A tyrosine on a β-strand of the target, a HIRAN domain-containing protein from Zavarzinia, lies where a strand and two helices of an 86-residue minibinder meet.

Target sequence: MRNVDGSSRQQILTRCRAGDPVELRPEPTNPHDSNAVAVYVSGRQVGYVSRQKAPRILRDIECSRIIFVSVYKVSGGTKEKPSRGIVLYVAVRA

Starting binder: SLTFYAVFANEDPGEEDDDDEEEDEDEDDEDVLKFIASLLESSSSEEEFLEKLREFLRKNGLEDDKDLIEFGKRLIKKYLEAEEEE

A model of the two together, with the target as the first chain:
């Protein structure tokens, strides 16, 4: 999938490293999922938070509990699972 | 207090079938993240945190994981910055 500026999300993921800063941007007007949360690394979108985790993320965003979000690791990119995903480390105030 | 959790993210699932295959986070990652969170709260300095983190990694056979050490360095800096803001 490509962003509006033509950049490839899969290619961006190959350059992500553990510890890179992450921005989460809710997309409440997303016609496919009103819980959609876009994931940006270094100003470029790499994908969306999984549907299983999006409600928790939205609650923490709405309650201003998120201190920071960082890349933990990039998953996939193997012959068995060629599509890459990303695992994020979300620090929240309890 | 501070908590951490792992969140999986993938490309836009206009191909939603990938959601099922993208639950590849494993329980070992969760345990590591929880331990790191406890170290952040219990350490009084970056040096103390990193020393304890390296010891943890060594005990678990991960002492060569430079990505986890670098990740930890960035976490403690962010944590101390956030604590200062509060």

That tyrosine is target Y89. Nearby, the binder's strand pairs with the target's backbone. All structures and binding effects here come from computational prediction, not experiment. Each trial alters the current lead, the best binder so far.

## Trial 1: E11Q, E16Y

Binder loop residue E11 hydrogen-bonds to target M1 and Q10, while E16 grazes target R51. With E11Q and E16Y, predicted binding is about the same, so neither is kept. Q11 bonds to target R9, Q10 and S83, suggesting that the charge is dispensable.

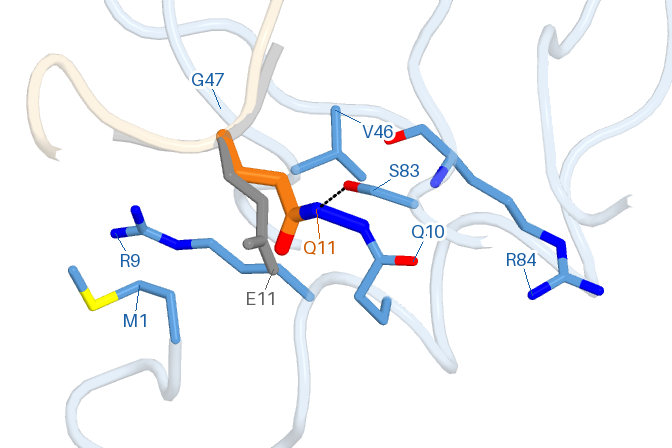
E11Q (old side chain gray, new orange) beside target R9, Q10 and S83 (blue). Dashes in these pictures mark polar contacts in a single prediction; the text goes by what most predictions agree on, which may be fewer bonds.

## Trial 2: A6I, E11D, L33K

In the binder, A6 brushes target V87, E11 bonds to target Q10, and L33 rests against target Y72 and Y89. Together, A6I, E11D and L33K are predicted to destabilize the complex. No reliable pose emerges, so any cost of placing lysine against the rings is conjecture.

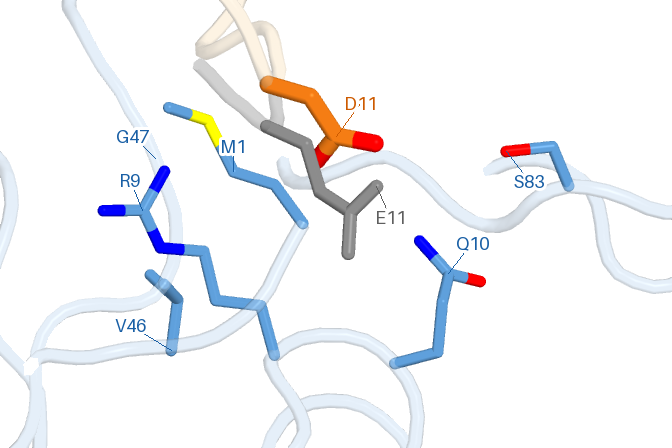
E11D beside target M1, R9 and Q10.

## Trial 3: P13M, E70R, E86Q

P13M replaces a loop proline lying on target Y48, E70R a helix 3 glutamate without a lasting partner, and E86Q a glutamate paired with target R93. The modelled interaction gets stronger, and all three are kept. M13 additionally reaches target N30 and H32, while R70 bonds to the target's A18 backbone and forms a salt bridge with its D20. Either gain could outweigh the bridge lost at the binder's tail.

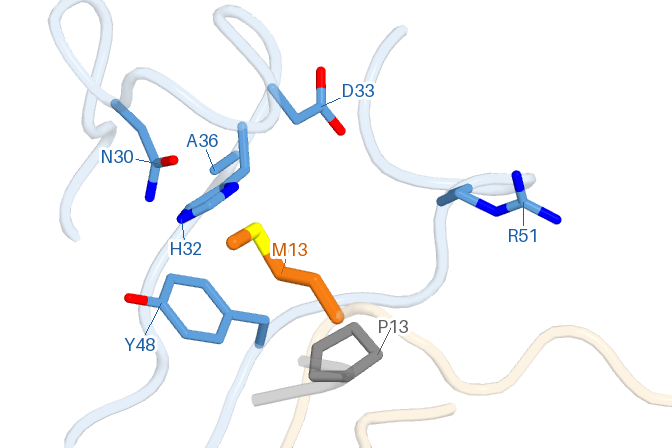
P13M beside target N30, H32 and Y48.

## Trial 4: Y5E, L75Y

Y5E replaces a strand tyrosine nestled among target R56, I57, V90 and V92 and bonded to target D60. L75Y enlarges a helix 3 residue touching target F68 and Y89. The pair scores far below the current lead, with no dependable pose. Glutamate plausibly suits this largely hydrophobic site poorly, especially beside an aspartate.

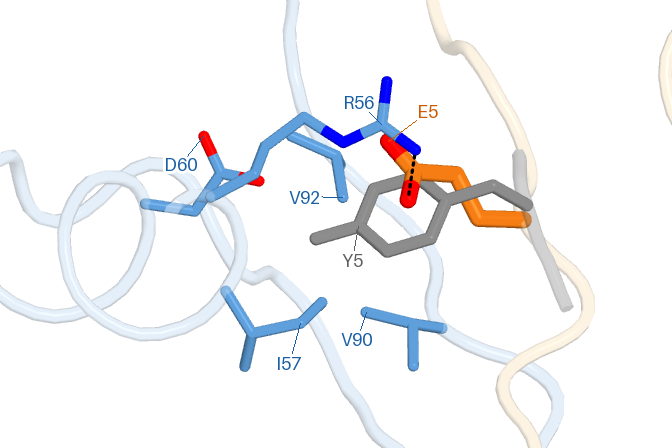
Y5E among target I57, D60 and V90.

## Trial 5: L75N, K78M

L75N and K78M alter two helix 3 residues that lean on target F68. This variant is predicted to bind better and becomes the current lead. N75 retains leucine's contacts and adds a hydrogen bond to target S70, while M78 spreads across target P21, F68 and S70. The combination seems to match a nonpolar patch containing a hydroxyl.

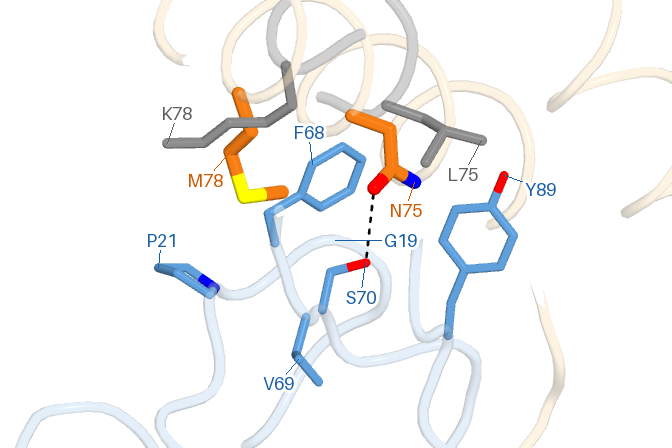
L75N and K78M beside target P21, F68 and S70.

## Trial 6: V7Q, A9S, A82G

On the binder's strand, V7 fits among target V49, K53, I57 and V90, and A9 pairs with target I86. Binder A82 skims target I67. With V7Q, A9S and A82G, the modelled interaction gets weaker. Both strand positions lose their backbone hydrogen bonds, suggesting that polar side chains unseat the strand here.

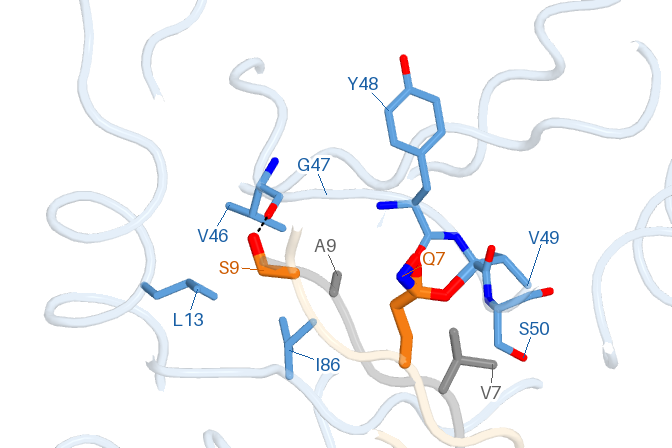
V7Q and A9S near target V49 and I86, with the old binder overlaid on the new pose.

## Trial 7: R70Y, R74T

R70Y and R74T remove two helix 3 arginines that form salt bridges with target D20. Predicted binding is worse. Y70 still hydrogen-bonds to target D20 and T74 to target G19, so neutral contacts apparently fail to replace the charge pairing.

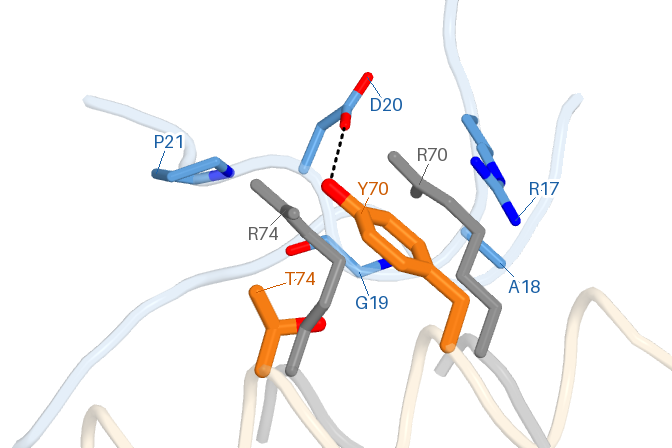
R70Y and R74T beside target A18, G19 and D20.

## Trial 8: D67Q, F71L

Binder D67 hardly reaches target A18, whereas F71 sits against target A18, V71, Y72 and Y89. The D67Q, F71L variant scores below the current lead. L71 loses target V71 and Y89, probably because leucine cannot span the same surface as the ring.

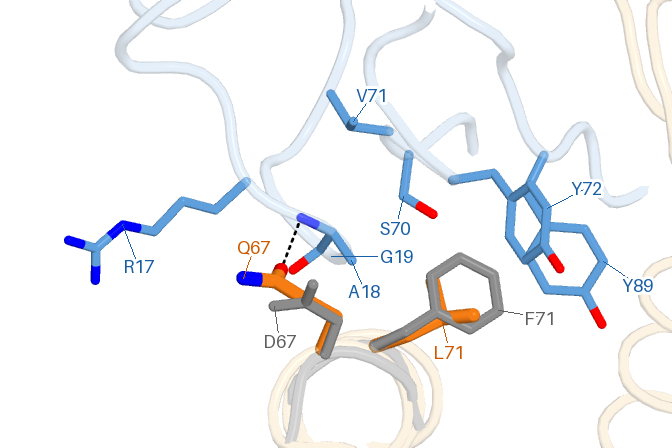
F71L and D67Q near target A18, Y72 and Y89.

## Trial 9: L68W, F71L

F71L now accompanies L68W, which enlarges a leucine at the edge of target Y72. The combination is predicted to destabilize the complex. W68 meets that tyrosine, but L71 holds only target A18, and salt bridges to target K73 disappear. A neighbouring ring seems no substitute for binder F71.

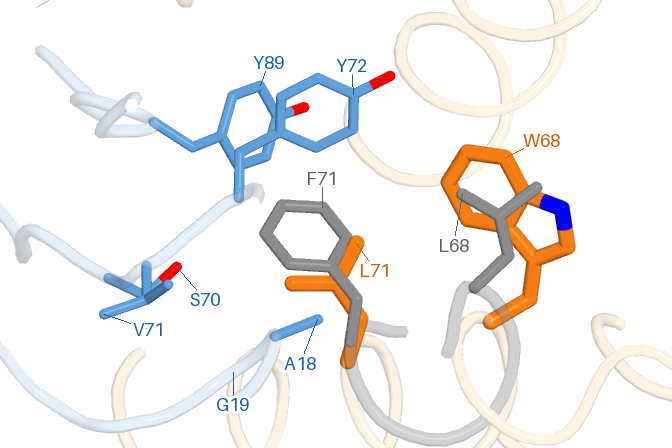
F71L and L68W near target A18 and Y72.

## Trial 10: Y5L, D29Y, N75Y

Y5L, D29Y and N75Y replace the polar partners of target D60, K73 and S70, respectively. The modelled interaction gets much weaker, leaving no trustworthy pose to interpret. As in trial 4, the binder loses Y5 and gains Y75, so those effects cannot be separated.

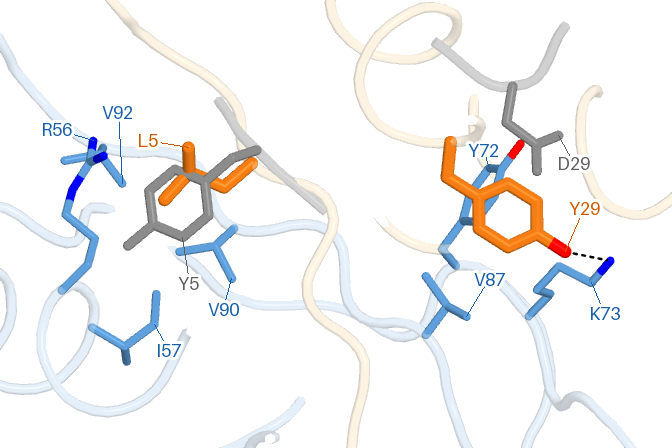
Y5L and D29Y with target I57, V90, Y72 and K73.

## Trial 11: D20Q, Y79F

Binder D20 has no persistent target contact, and Y79 lies on target F68. D20Q and Y79F score level with the current lead and are set aside. F79 preserves the ring contact, so the hydroxyl appears unnecessary.

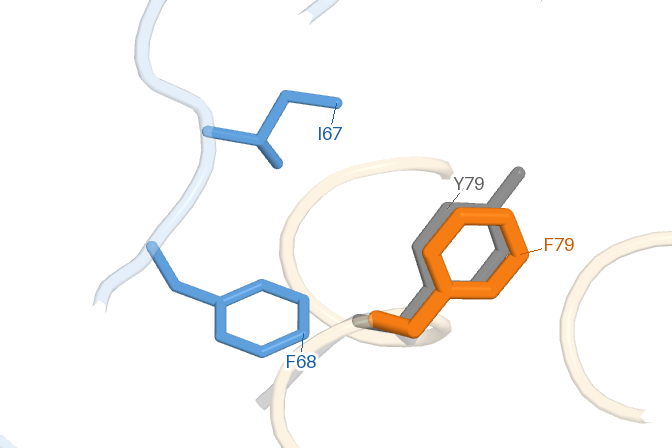
Y79F beside target I67 and F68.

## Trial 12: D12N, M13P, D19E

D12N alters a contact with target M1, M13P restores proline beside target Y48, and D19E changes an unengaged loop residue. Predicted binding hardly moves, and the current lead stays. P13 touches only target Y48, hinting that trial 3 owed little to methionine's longer reach.

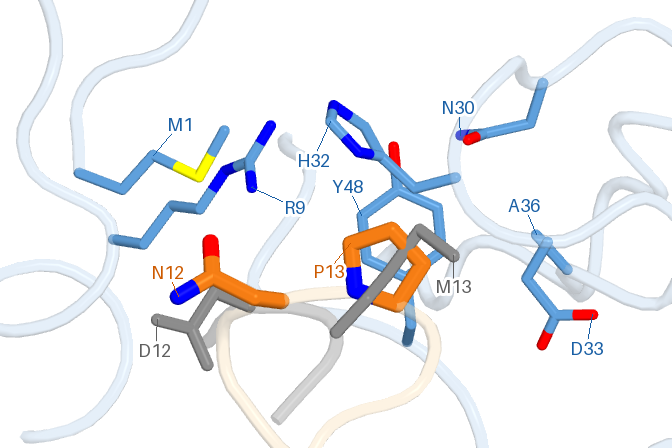
M13P and D12N near target M1, H32 and Y48.

## Trial 13: S1W, R70T

Binder S1 pairs with the backbone of target A94, and R70 engages target R17, A18 and D20. With S1W and R70T, the design is predicted to bind worse. W1 keeps its backbone bond while T70 scarcely reaches the target, making the lost arginine the likelier cause.

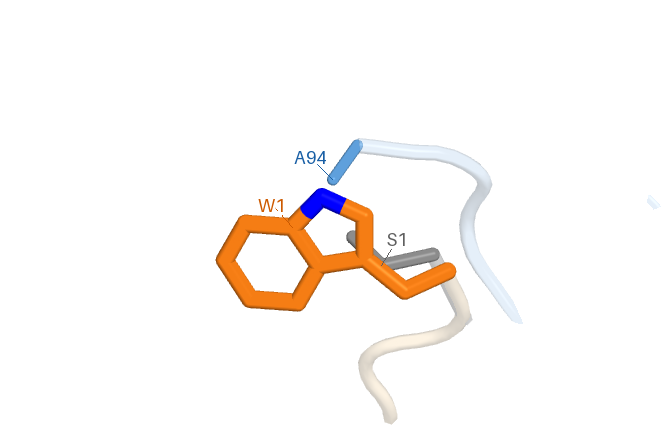
S1W beside target A94.

## Trial 14: E11L, R70H, R74Y

E11L removes a hydrogen-bond partner of target Q10, while R70H and R74Y replace the arginines at target D20. The modelled interaction weakens. L11 finds nonpolar contacts with target L13 and V46, but all three positions lose their polar bonds, which probably costs more.

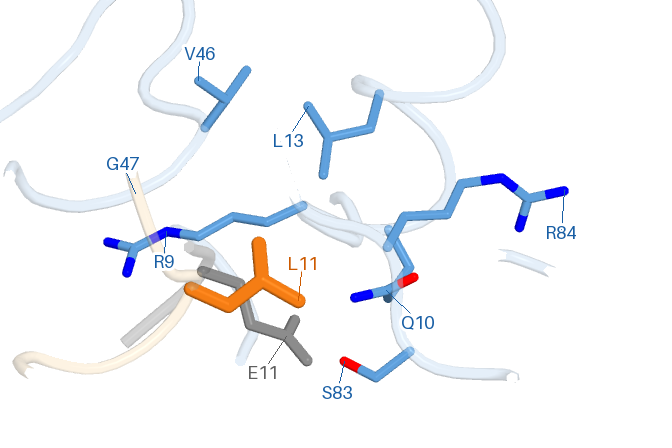
E11L among target Q10, L13 and V46.

## Trial 15: V7W, E11S, F71T

V7W enlarges the valine beside target V49 and I57, E11S shortens the partner of target Q10, and F71T removes the ring against target Y72 and Y89. The result scores far below the current lead. W7 keeps valine's contacts, but neighbouring F8 loses its backbone bond to target S50, and T71 leaves both tyrosines. Strand distortion and lost aromatic packing may both contribute.

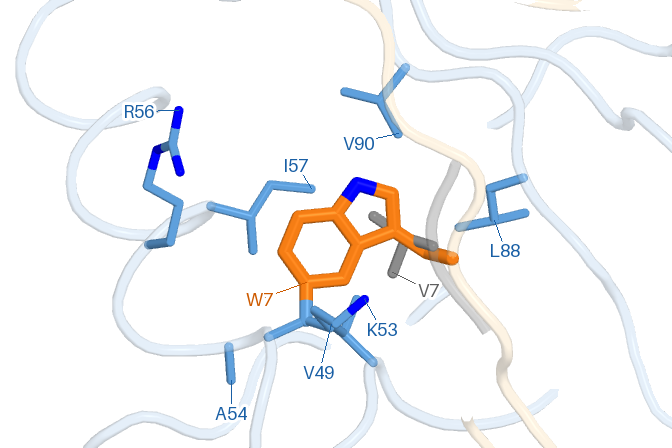
V7W among target V49, K53, I57 and V90.

## Trial 16: E23Y, A37T

Binder loop residue E23 only brushes target K81, as helix 1 residue A37 does target Y89. E23Y and A37T are predicted to stabilize the complex greatly, and both are carried forward. Y23 settles on target V87, T37 hydrogen-bonds to target Y89, and binder L40 also meets that ring. Turning marginal contacts into close ones likely explains the gain.

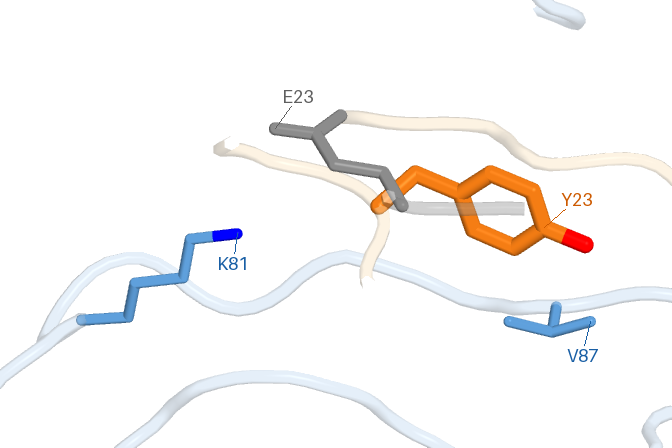
E23Y beside target K81 and V87.

## Trial 17: F8N, N75F

The binder's F8 covers target G85, and its N75 bonds to target S70. F8N with N75F is predicted to bind much worse. N8 keeps its backbone pairing but uncovers the glycine. F75 cannot make the hydrogen bond, and binder Y79 loses target I67 and F68, perhaps through crowding. Either change could be responsible.

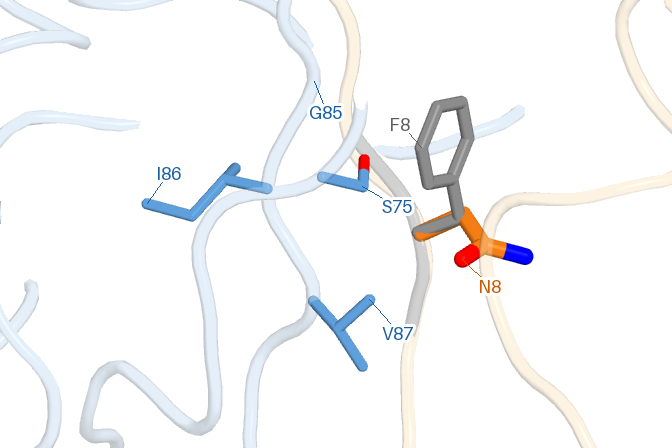
F8N beside target G85 and V87.

## Trial 18: D12L, M13L, Y23K

D12L, M13L and Y23K change loop residues lying by target M1, Y48 and V87, respectively. The modelled interaction is essentially unchanged, and none is adopted. K23 has no stable contact, hinting that T37 mattered more in trial 16, although new contacts from the leucines could be compensating.

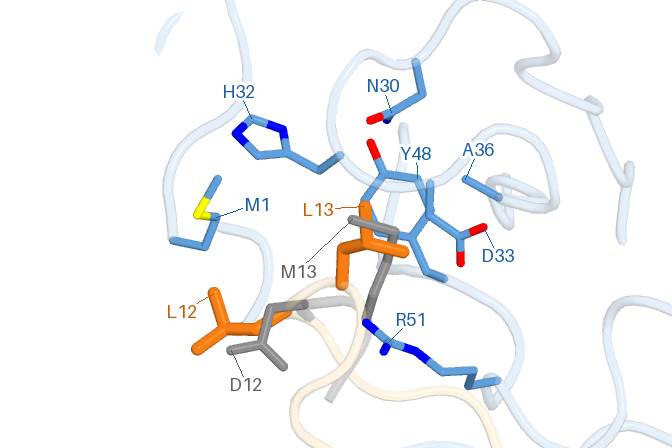
M13L and D12L near target M1, D33, A36 and Y48.

## What the target wants

The best design comes from trial 16. It carries P13M, E23Y, A37T, E70R, L75N, K78M and E86Q, and is predicted to bind far better than the start, with a confidently modelled interface.

Final binder: SLTFYAVFANEDMGEEDDDDEEYDEDEDDEDVLKFITSLLESSSSEEEFLEKLREFLRKNGLEDDKDLIRFGKRNIKMYLEAEEEQ

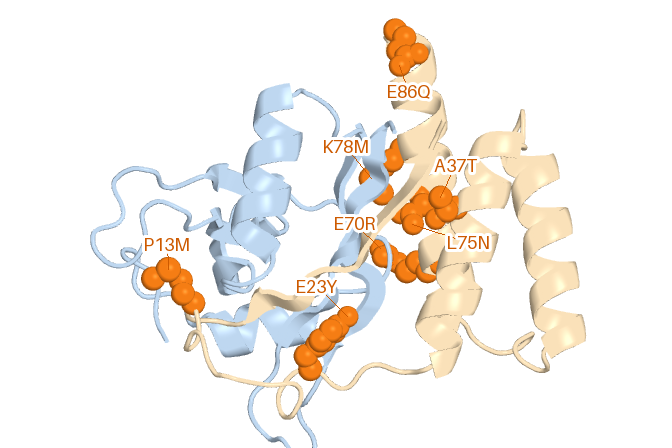
The final complex, with the target pale blue, the binder pale orange and changed side chains as orange spheres.

The predictions favor a binder strand paired with the target's backbone, with Y5 reaching target D60, a compact hydrophobic V7, and F8 over target G85. On the helices they favor aromatic F71 and nonpolar L33 against target Y72 and Y89, a hydroxyl at position 37 for the latter, and arginine, particularly R70, near target D20. Around target F68 and S70, they favor a small polar N75 beside nonpolar M78 and a ring at position 79.

Binder loop positions 12, 13, 16, 19 and 20 appear tolerant. The predictions disfavor polar or oversized residues at binder position 7, removing the rings at 5, 8 or 71, adding one at 75, and losing R70. Because every trial combined changes, each single-position preference remains an inference.